Scientist: The starting design is a nanobody against a SnoaL-like domain-containing protein from Alphaproteobacteria. How does it sit?

Target: MTMKIAQAVFALILMGTGTALADTKVLDRHGVTIKAGDLEGVMADYAPDAVVVTPPGAMSPTGVFAGKDVRKLFAILTNKENNPAVRTMETRYVKVNADTTIMHWVQHKGTPKQVSGHDVFVIRGGKILFQTVSIDPPKK

Starting design: EVQLVESGGGLVQAGGSLRLSCVASGIIIFLHIMAWYRQPPGNERDWVATIQFDWTRYADSVKGRFTVSRDNAKNTLYLQMNSLEPEDTATYYCWDEDRDIWGQGTLVTVSS

Co-folded model of the target and the binder:
């Protein structure tokens, strides 16, 4: 436990200097393909048995997209009419361990419309196995 | 094609309540910044409320009385209006800020 915590803290310090990690190639491609509306390009980065968990009630009752439902989710998200704010998105990555990377994102940065959140990705063999989507609560 | 269709307007006595609906098609309203505006007779459109994800904002004149919300499964935006006053009389419009698209409006008349 303590060795893993120490390594995670050390990795965070290094990533604060803008260091690129191998798994960031997958996430950079993910960002490019989503912004381009390229459903096939997005799906190429997901494992066949991948699971994506989104806020319940937003895009589906449970928020869980598995199997063929992952493609259904990204068909919605790559449609430029459905996801206009994604073009404003800026991201920052934090590698937590060998397979797990946190993507912090902000949309409409510097404006009254600014929103932020983070996704947790589990990536193995160049494929996304698991992803969560979290949207930050509004500031008071 | 994106369409916004408001409904639920009508005549109501001061102090009463009314819920407006805006059914959207061609977009997923959870992913868009959505708003309610109103146009009092003979006046310009005034901002009422905005919803972005779970964030809500309100004009000072309606805070504590009006609540904006949505039902994502029905792709429908709502405006719950309580403690209505004659000054709330207006045509109410649903607006998609990201697309700059308006509905046709629904008339609310508050009698004294």
């Amino acid at each position: 436990m303590t060795m893993k915590i120490a390594q995670a803290v050390f990795a965070l310090i290094l990533m604060g200097t803008g260091t690129a990690l191998a798994d960031t190639k997958v996430l950079d491609r993910h960002g490019v393909t989503i912004k381009a509306g390229d459903l096939e390009g997005v799906m190429a980065d997901y494992a066949p048995d991948a699971v994506v968990v989104t806020p319940p009630g937003a895009m589906s009752p449970t928020g869980v997209f598995a199997g063929k439902d992952v493609r259904k989710l990204f068909a919605i998200l790559t449609n430029k009419e459905n996801n206009p704010a994604v073009r404003t998105m800026e991201t920052r990555y934090v590698k937590v361990n060998a397979d797990t990377t946190i993507m912090h994102w902000v949309q409409h940065k510097g404006t009254p419309k600014q929103v932020s959140g983070h996704d947790v990705f589990v990536i193995r063999g160049g494929k996304i196995l698991f992803q969560t989507v979290s949207i930050d609560p509004p500031k008071k | 094609e994106v369409q916004l269709v408001e409904s639920g307007g009508g005549l109501v006595q001061a102090g009463g309540s009314l819920r407006l609906s805006c059914v959207a098609s061609g977009i997923i309203i959870f992913l868009h910044i959505m708003a309610w505006y109103r146009q009092p007779p003979g006046n310009e459109r005034d901002w009422v409320a905005t919803i972005q994800f779970d964030w809500t904002r309100y004009a000072d004149s309606v805070k504590g009385r009006f609540t904006v919300s949505r039902d994502n499964a029905k792709n429908t935006l709502y405006l719950q209006m309580n403690s209505l006053e004659p000054e709330d009389t207006a045509t109410y419009y649903c607006w998609d800020e990201d697309r700059d698209i308006w509905g046709q409006g629904t008339l609310v008349t508050v009698s004294s």

Colleague: Every structure and binding effect here is computed rather than measured. Numbering runs sequentially along each chain, not by an antibody scheme.

In CDR1, Ile28, Phe30 and Leu31 cover the target's hydrophobic Ala58, Met59, Ile76, Leu77 and Ile135, while His32 hydrogen-bonds to the backbone of target Glu81. CDR2's Gln52, Phe53 and Trp55 gather around target Val115, on a strand. In CDR3, Glu97 and Arg99 form salt bridges with target Lys113 and Glu81, respectively.

Scientist: What does I28V/F53Y do? Binder Ile28 rests on target Met59 and Ile76, and Phe53 on target Val115 and Ile135.

Colleague: It gives a predicted gain and becomes the working design. Val28 touches target Ile76 and Asn82, keeping its backbone hydrogen bond to the latter. Tyr53 retains the ring's contacts and adds a hydrogen bond to target Gln107. That bond may help, but neither substitution is isolated.

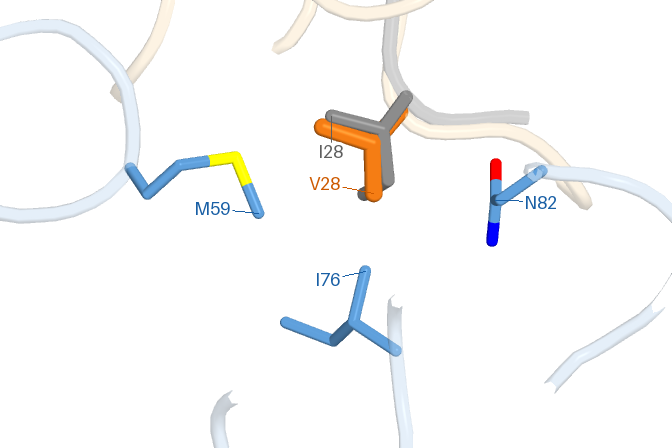
I28V near target Met59, Ile76 and Asn82, with the old side chain gray, the new one orange and target residues blue. The close-ups each come from a single predicted structure, whose polar contacts are dashed; the description keeps to bonds found in a majority of the models.

Scientist: And G26L/L31Q? Binder Gly26 grazes target Glu81, while Leu31 nestles against target Met59, Leu77 and Asn82.

Colleague: A large predicted loss, so the working design stays. No reliable binding arrangement emerges, leaving no contacts to interpret. Polar glutamine may be unwelcome in leucine's largely greasy surroundings.

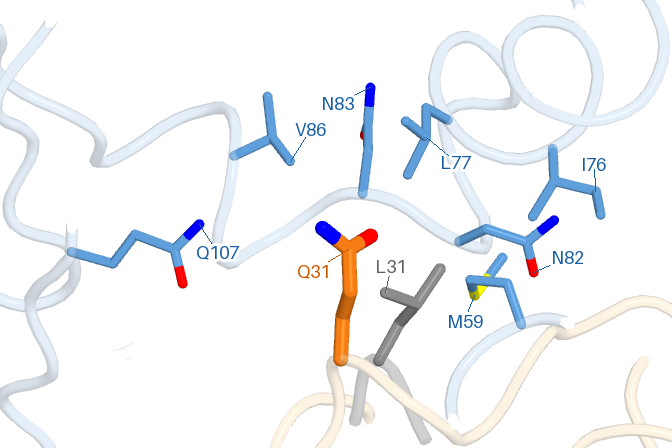
L31Q among target Met59, Leu77 and Asn82.

Scientist: V28A/L31N changes that same leucine and the binder valine beside target Ile76 and Asn82. How does it fare?

Colleague: It comes out far behind in the prediction. Again the binder cannot be placed with confidence. Both substitutions remove hydrophobic surface, which plausibly undermines CDR1's footing.

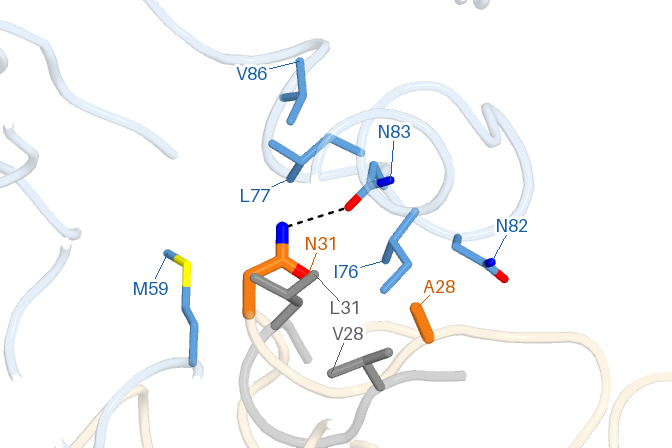
V28A/L31N with target Met59, Ile76, Leu77 and Asn82.

Scientist: What about Q52W/R57Y? Binder Gln52 hydrogen-bonds to the backbone of target Lys113 and touches target Val115; Arg57 has no consistent partner.

Colleague: That is a much poorer predicted binder, with no dependable placement. Tryptophan could be too bulky and forfeit glutamine's hydrogen bond, though the tyrosine may contribute.

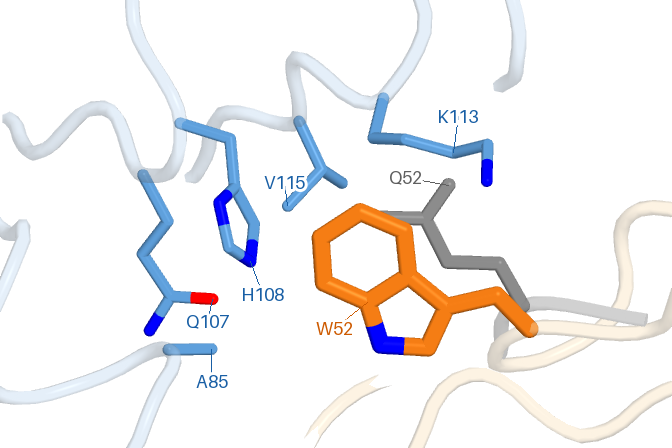
Q52W near target Gln107, Lys113 and Val115.

Scientist: E97D shortens the binder side chain that pairs with target Lys113. Does that matter?

Colleague: The prediction is essentially level, and the working design keeps Glu97. Aspartate makes the same salt bridge, suggesting that either length can bring a negative charge within reach of the flexible lysine.

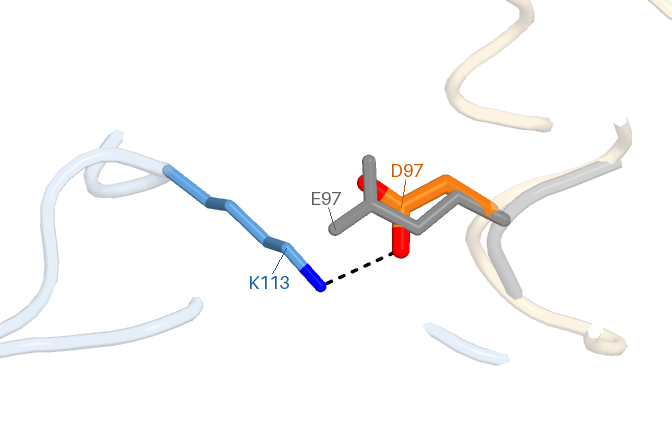
E97D beside target Lys113.

Scientist: How about F30I/I33M/R57N? Binder Phe30 lies against target Ala58 and Ile135, Ile33 meets target Lys113, and Arg57 makes no lasting contact.

Colleague: The predicted loss is large. Ile30 keeps target Ala58 but loses Ile135, Met33 still meets the lysine, and Asn57 remains unengaged. Binder Tyr53 also loses its hydrogen bond, although contacts form elsewhere. Isoleucine's shorter reach is one possible cause.

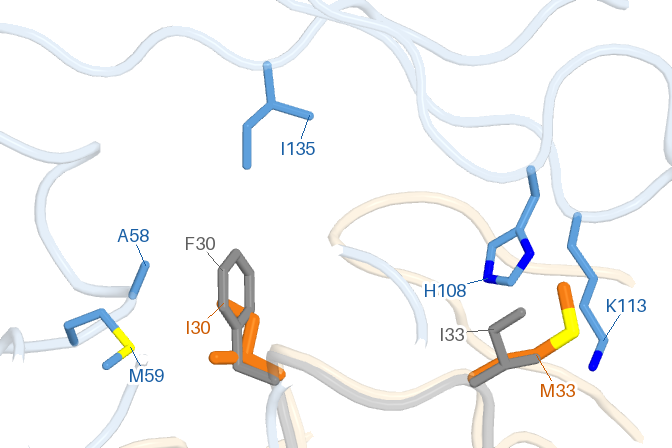
F30I/I33M with target Ala58, Lys113 and Ile135.

Scientist: In I27S/D98G, binder Ile27 starts out just brushing target Glu81 and Asn82, and Asp98 rests on target Pro84. What happens?

Colleague: This step falls far behind in the prediction. Ser27 brushes the same residues, while Gly98 scarcely reaches the proline. Such modest contact changes do not explain the size of the loss; looser loops might.

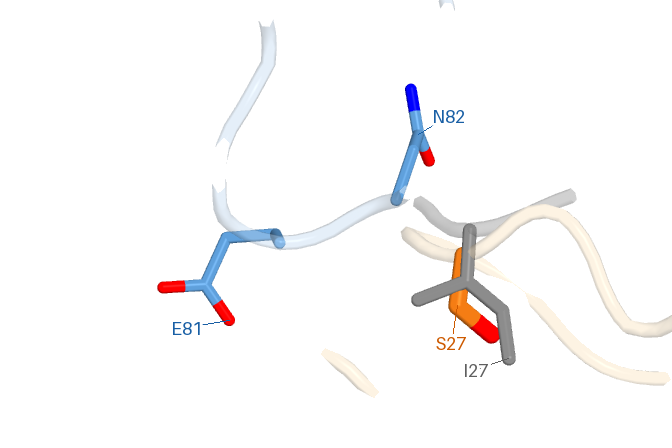
I27S near target Glu81 and Asn82.

Scientist: And F30Y/E97M, changing the binder's ring on target Ala58 and Ile135 and its salt bridge to target Lys113?

Colleague: A poorer predicted binder results. Tyr30 retains only target Ala58, and Met97 touches the lysine without pairing charges. Either the missing hydrophobic contact or the missing salt bridge could be responsible.

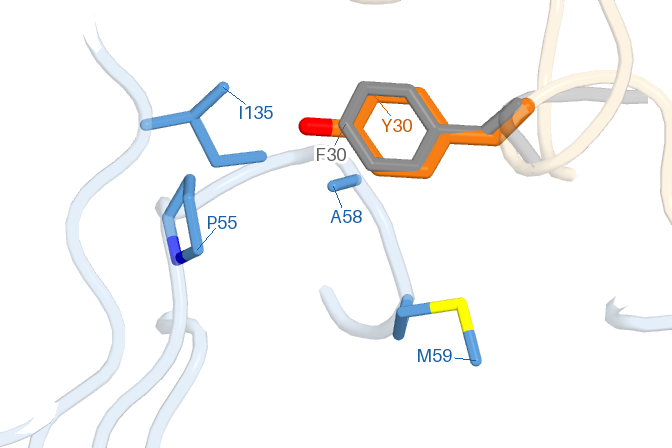
F30Y with target Pro55, Ala58, Met59 and Ile135.

Scientist: F30L/R99L replaces that ring too, along with the binder arginine paired with target Glu81. What follows?

Colleague: A predicted loss. Leu30 shifts to target Met59, Leu99 hardly reaches the glutamate, and binder Leu31 loses target Met59 and Leu77. Phe30 may help seat its neighbor, but this step cannot separate that from the lost salt bridge.

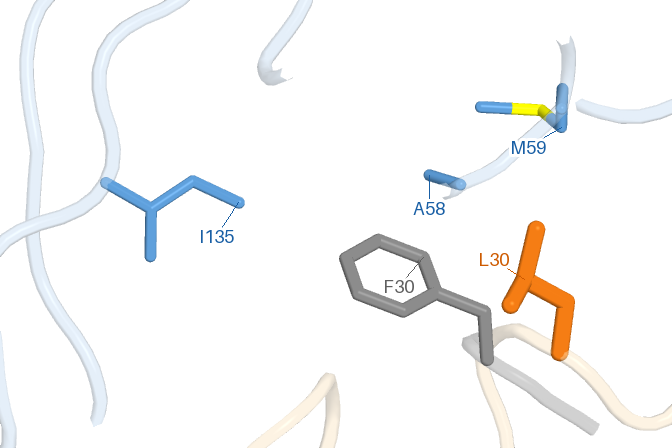
F30L near target Ala58, Met59 and Ile135.

Scientist: Binder Asp54 has no stable contact with the target. What does D54F do?

Colleague: It comes out ahead in the prediction and joins the working design. Phe54 reaches target Pro55 and Ala58, while binder Trp55 picks up target Asp136 and binder Gln52 lets go of target Val115. The ring probably covers nonpolar loop surface that aspartate leaves unused.

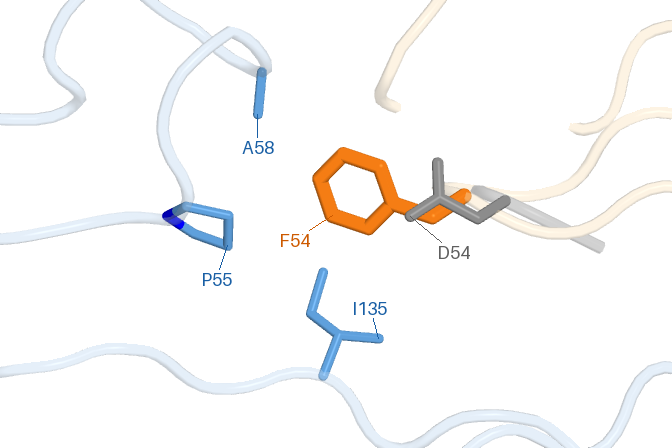
D54F with target Pro55, Ala58 and Ile135.

Scientist: What about L31Y alone, where the binder's leucine meets target Met59, Leu77 and Asn82?

Colleague: It brings a large predicted loss. Tyr31 keeps target Met59 and Leu77, but both it and binder His32 stop resting against target Asn82. The long, rigid side chain probably fits this space poorly.

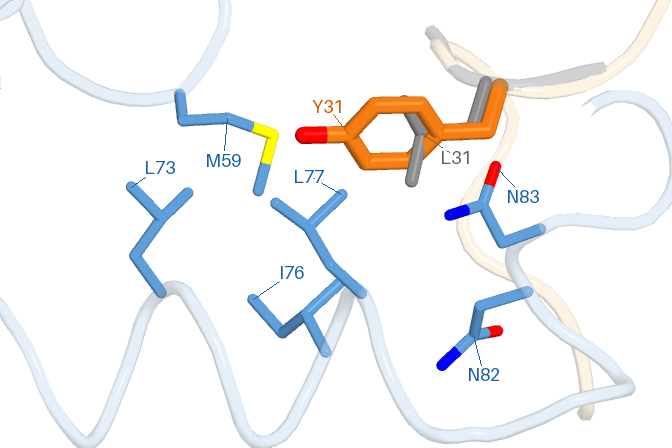
L31Y among target Met59, Leu77 and Asn82.

Scientist: And G26Y? Binder Gly26 now only skims target Glu81 and Asn82.

Colleague: There is no appreciable predicted change, so glycine stays. Tyr26 finds no regular partner, and binder Val28 loses its hydrogen bond to target Asn82 while binder His32 gains one. A ring apparently adds little without a surface to meet.

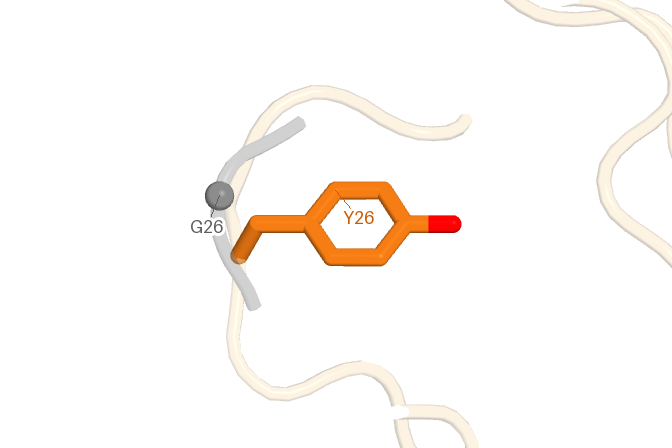
G26Y, with no target residue close enough to draw.

Scientist: Binder Tyr53 hydrogen-bonds to target Gln107 and covers target Val115 and Ile135. How does Y53T compare?

Colleague: It comes out behind in the prediction. Threonine loses the hydrogen bond and only grazes the hydrophobic pair. It also carries a hydroxyl, but seems too short to do tyrosine's job.

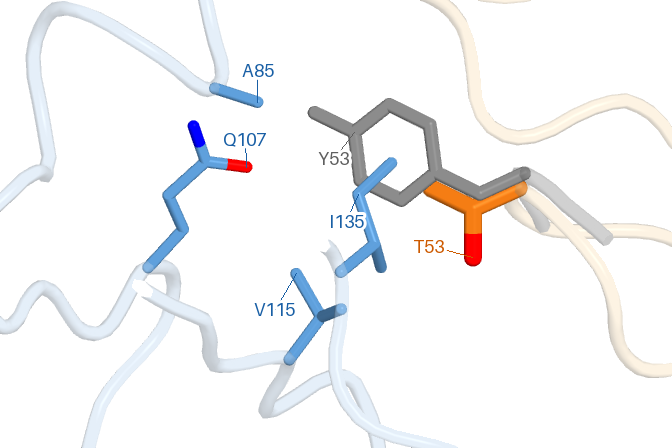
Y53T near target Gln107, Val115 and Ile135.

Scientist: Consider L31F/Q52L. Binder Leu31 touches target Met59, Leu77 and Asn82, and Gln52 bonds to the backbone of target Lys113.

Colleague: The result is a far poorer predicted binder. Phe31 loses target Asn82, as tyrosine does, and Leu52 trades the hydrogen bond for contact with target Val115. Both an awkward ring and an unpartnered backbone group could hurt.

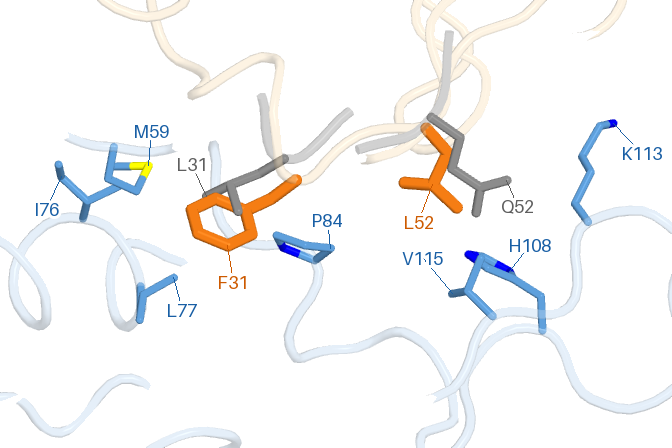
L31F/Q52L with target Met59, Leu77, Lys113 and Val115.

Scientist: What of L31I/E97D/R99L? That changes the same leucine and the binder residues forming salt bridges with target Lys113 and Glu81.

Colleague: This is a better predicted binder, and all three substitutions enter the working design. Ile31 touches target Met59 and Asn82, Asp97 keeps its salt bridge, and Leu99 lies against target Glu81. Binder Val2 also reaches that glutamate, and binder His32 gains a hydrogen bond to target Asn82 while losing some packing.

The fit along the target's helix may improve, but no substitution can take sole credit. E97D alone is level in an earlier step, and R99L also appears in a losing pair.

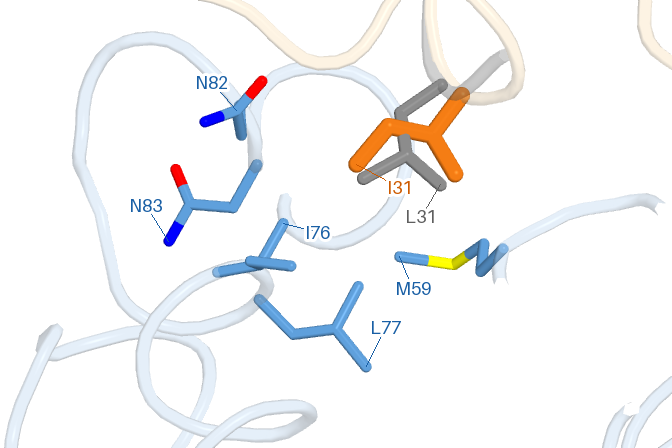
L31I among target Met59, Leu77 and Asn82.

Scientist: With binder Ile31 against target Met59 and Asn82, what does I31Y give?

Colleague: A predicted loss. Tyr31 touches target Ile76 and Leu77 instead, and binder Phe30 loses target Ile135. That suggests the ring displaces part of CDR1, consistent with the other aromatic variants here.

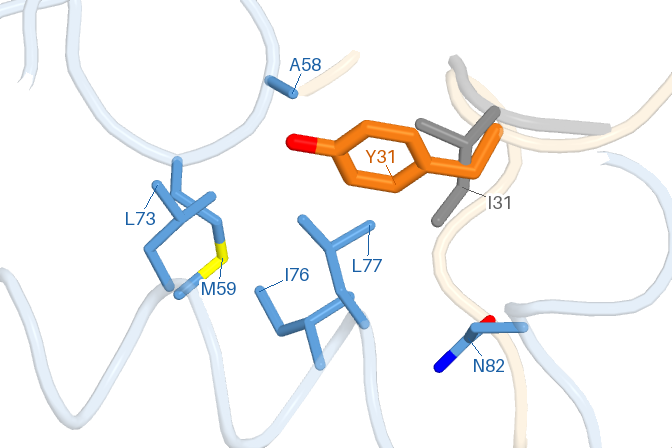
I31Y with target Met59, Ile76, Leu77 and Asn82.

Scientist: And F54L? Binder Phe54 currently rests on target Pro55.

Colleague: It falls behind in the prediction, so phenylalanine stays. Leu54 makes no sustained contact, much like the original aspartate. Being hydrophobic seems insufficient without the ring's reach and flat face.

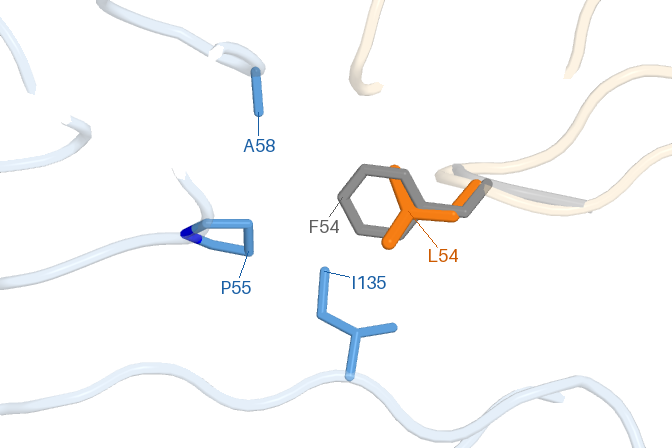
F54L near target Pro55, Ala58 and Ile135.

Scientist: Which design is best overall?

Colleague: The one carrying I28V/L31I/F53Y/D54F/E97D/R99L. It is a far better predicted binder than the starting design, and its interface is modelled with confidence.

Final design: EVQLVESGGGLVQAGGSLRLSCVASGIVIFIHIMAWYRQPPGNERDWVATIQYFWTRYADSVKGRFTVSRDNAKNTLYLQMNSLEPEDTATYYCWDDDLDIWGQGTLVTVSS

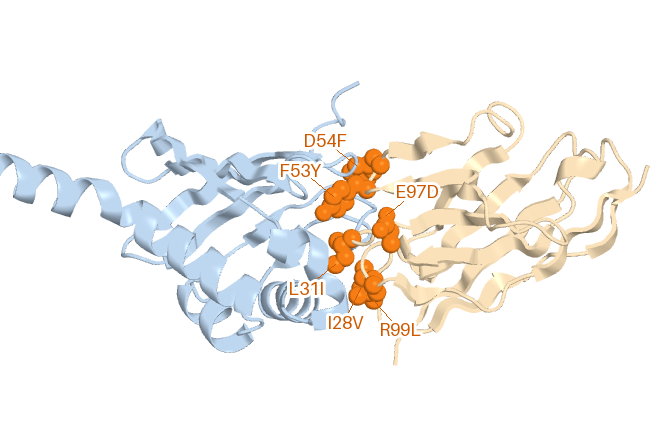
The whole final complex, with the target pale blue, the binder pale orange and side chains that differ from the start as orange spheres.

Scientist: So what does this target want from a binder?

Colleague: The predictions favor compact hydrophobic side chains at binder positions 28 and 31, against target Met59, Ile76 and Asn82, with binder His32 hydrogen-bonding alongside. They favor rings where reach appears to matter: Tyr53 for target Gln107, Val115 and Ile135, and Phe54 for target Pro55. Binder Trp55, never varied, covers target Ile135 through Pro138.

Binder Phe30, Gln52 and Asp98 look worth keeping, though they are only replaced alongside other substitutions. Either acidic residue at binder position 97 pairs with target Lys113, whereas position 99 can do without its salt bridge in the final combination.

The predictions argue against aromatic side chains at binder position 31 and, less directly, polar ones. They also disfavor trading the rings at 53 and 54 for smaller side chains that fall short of the target.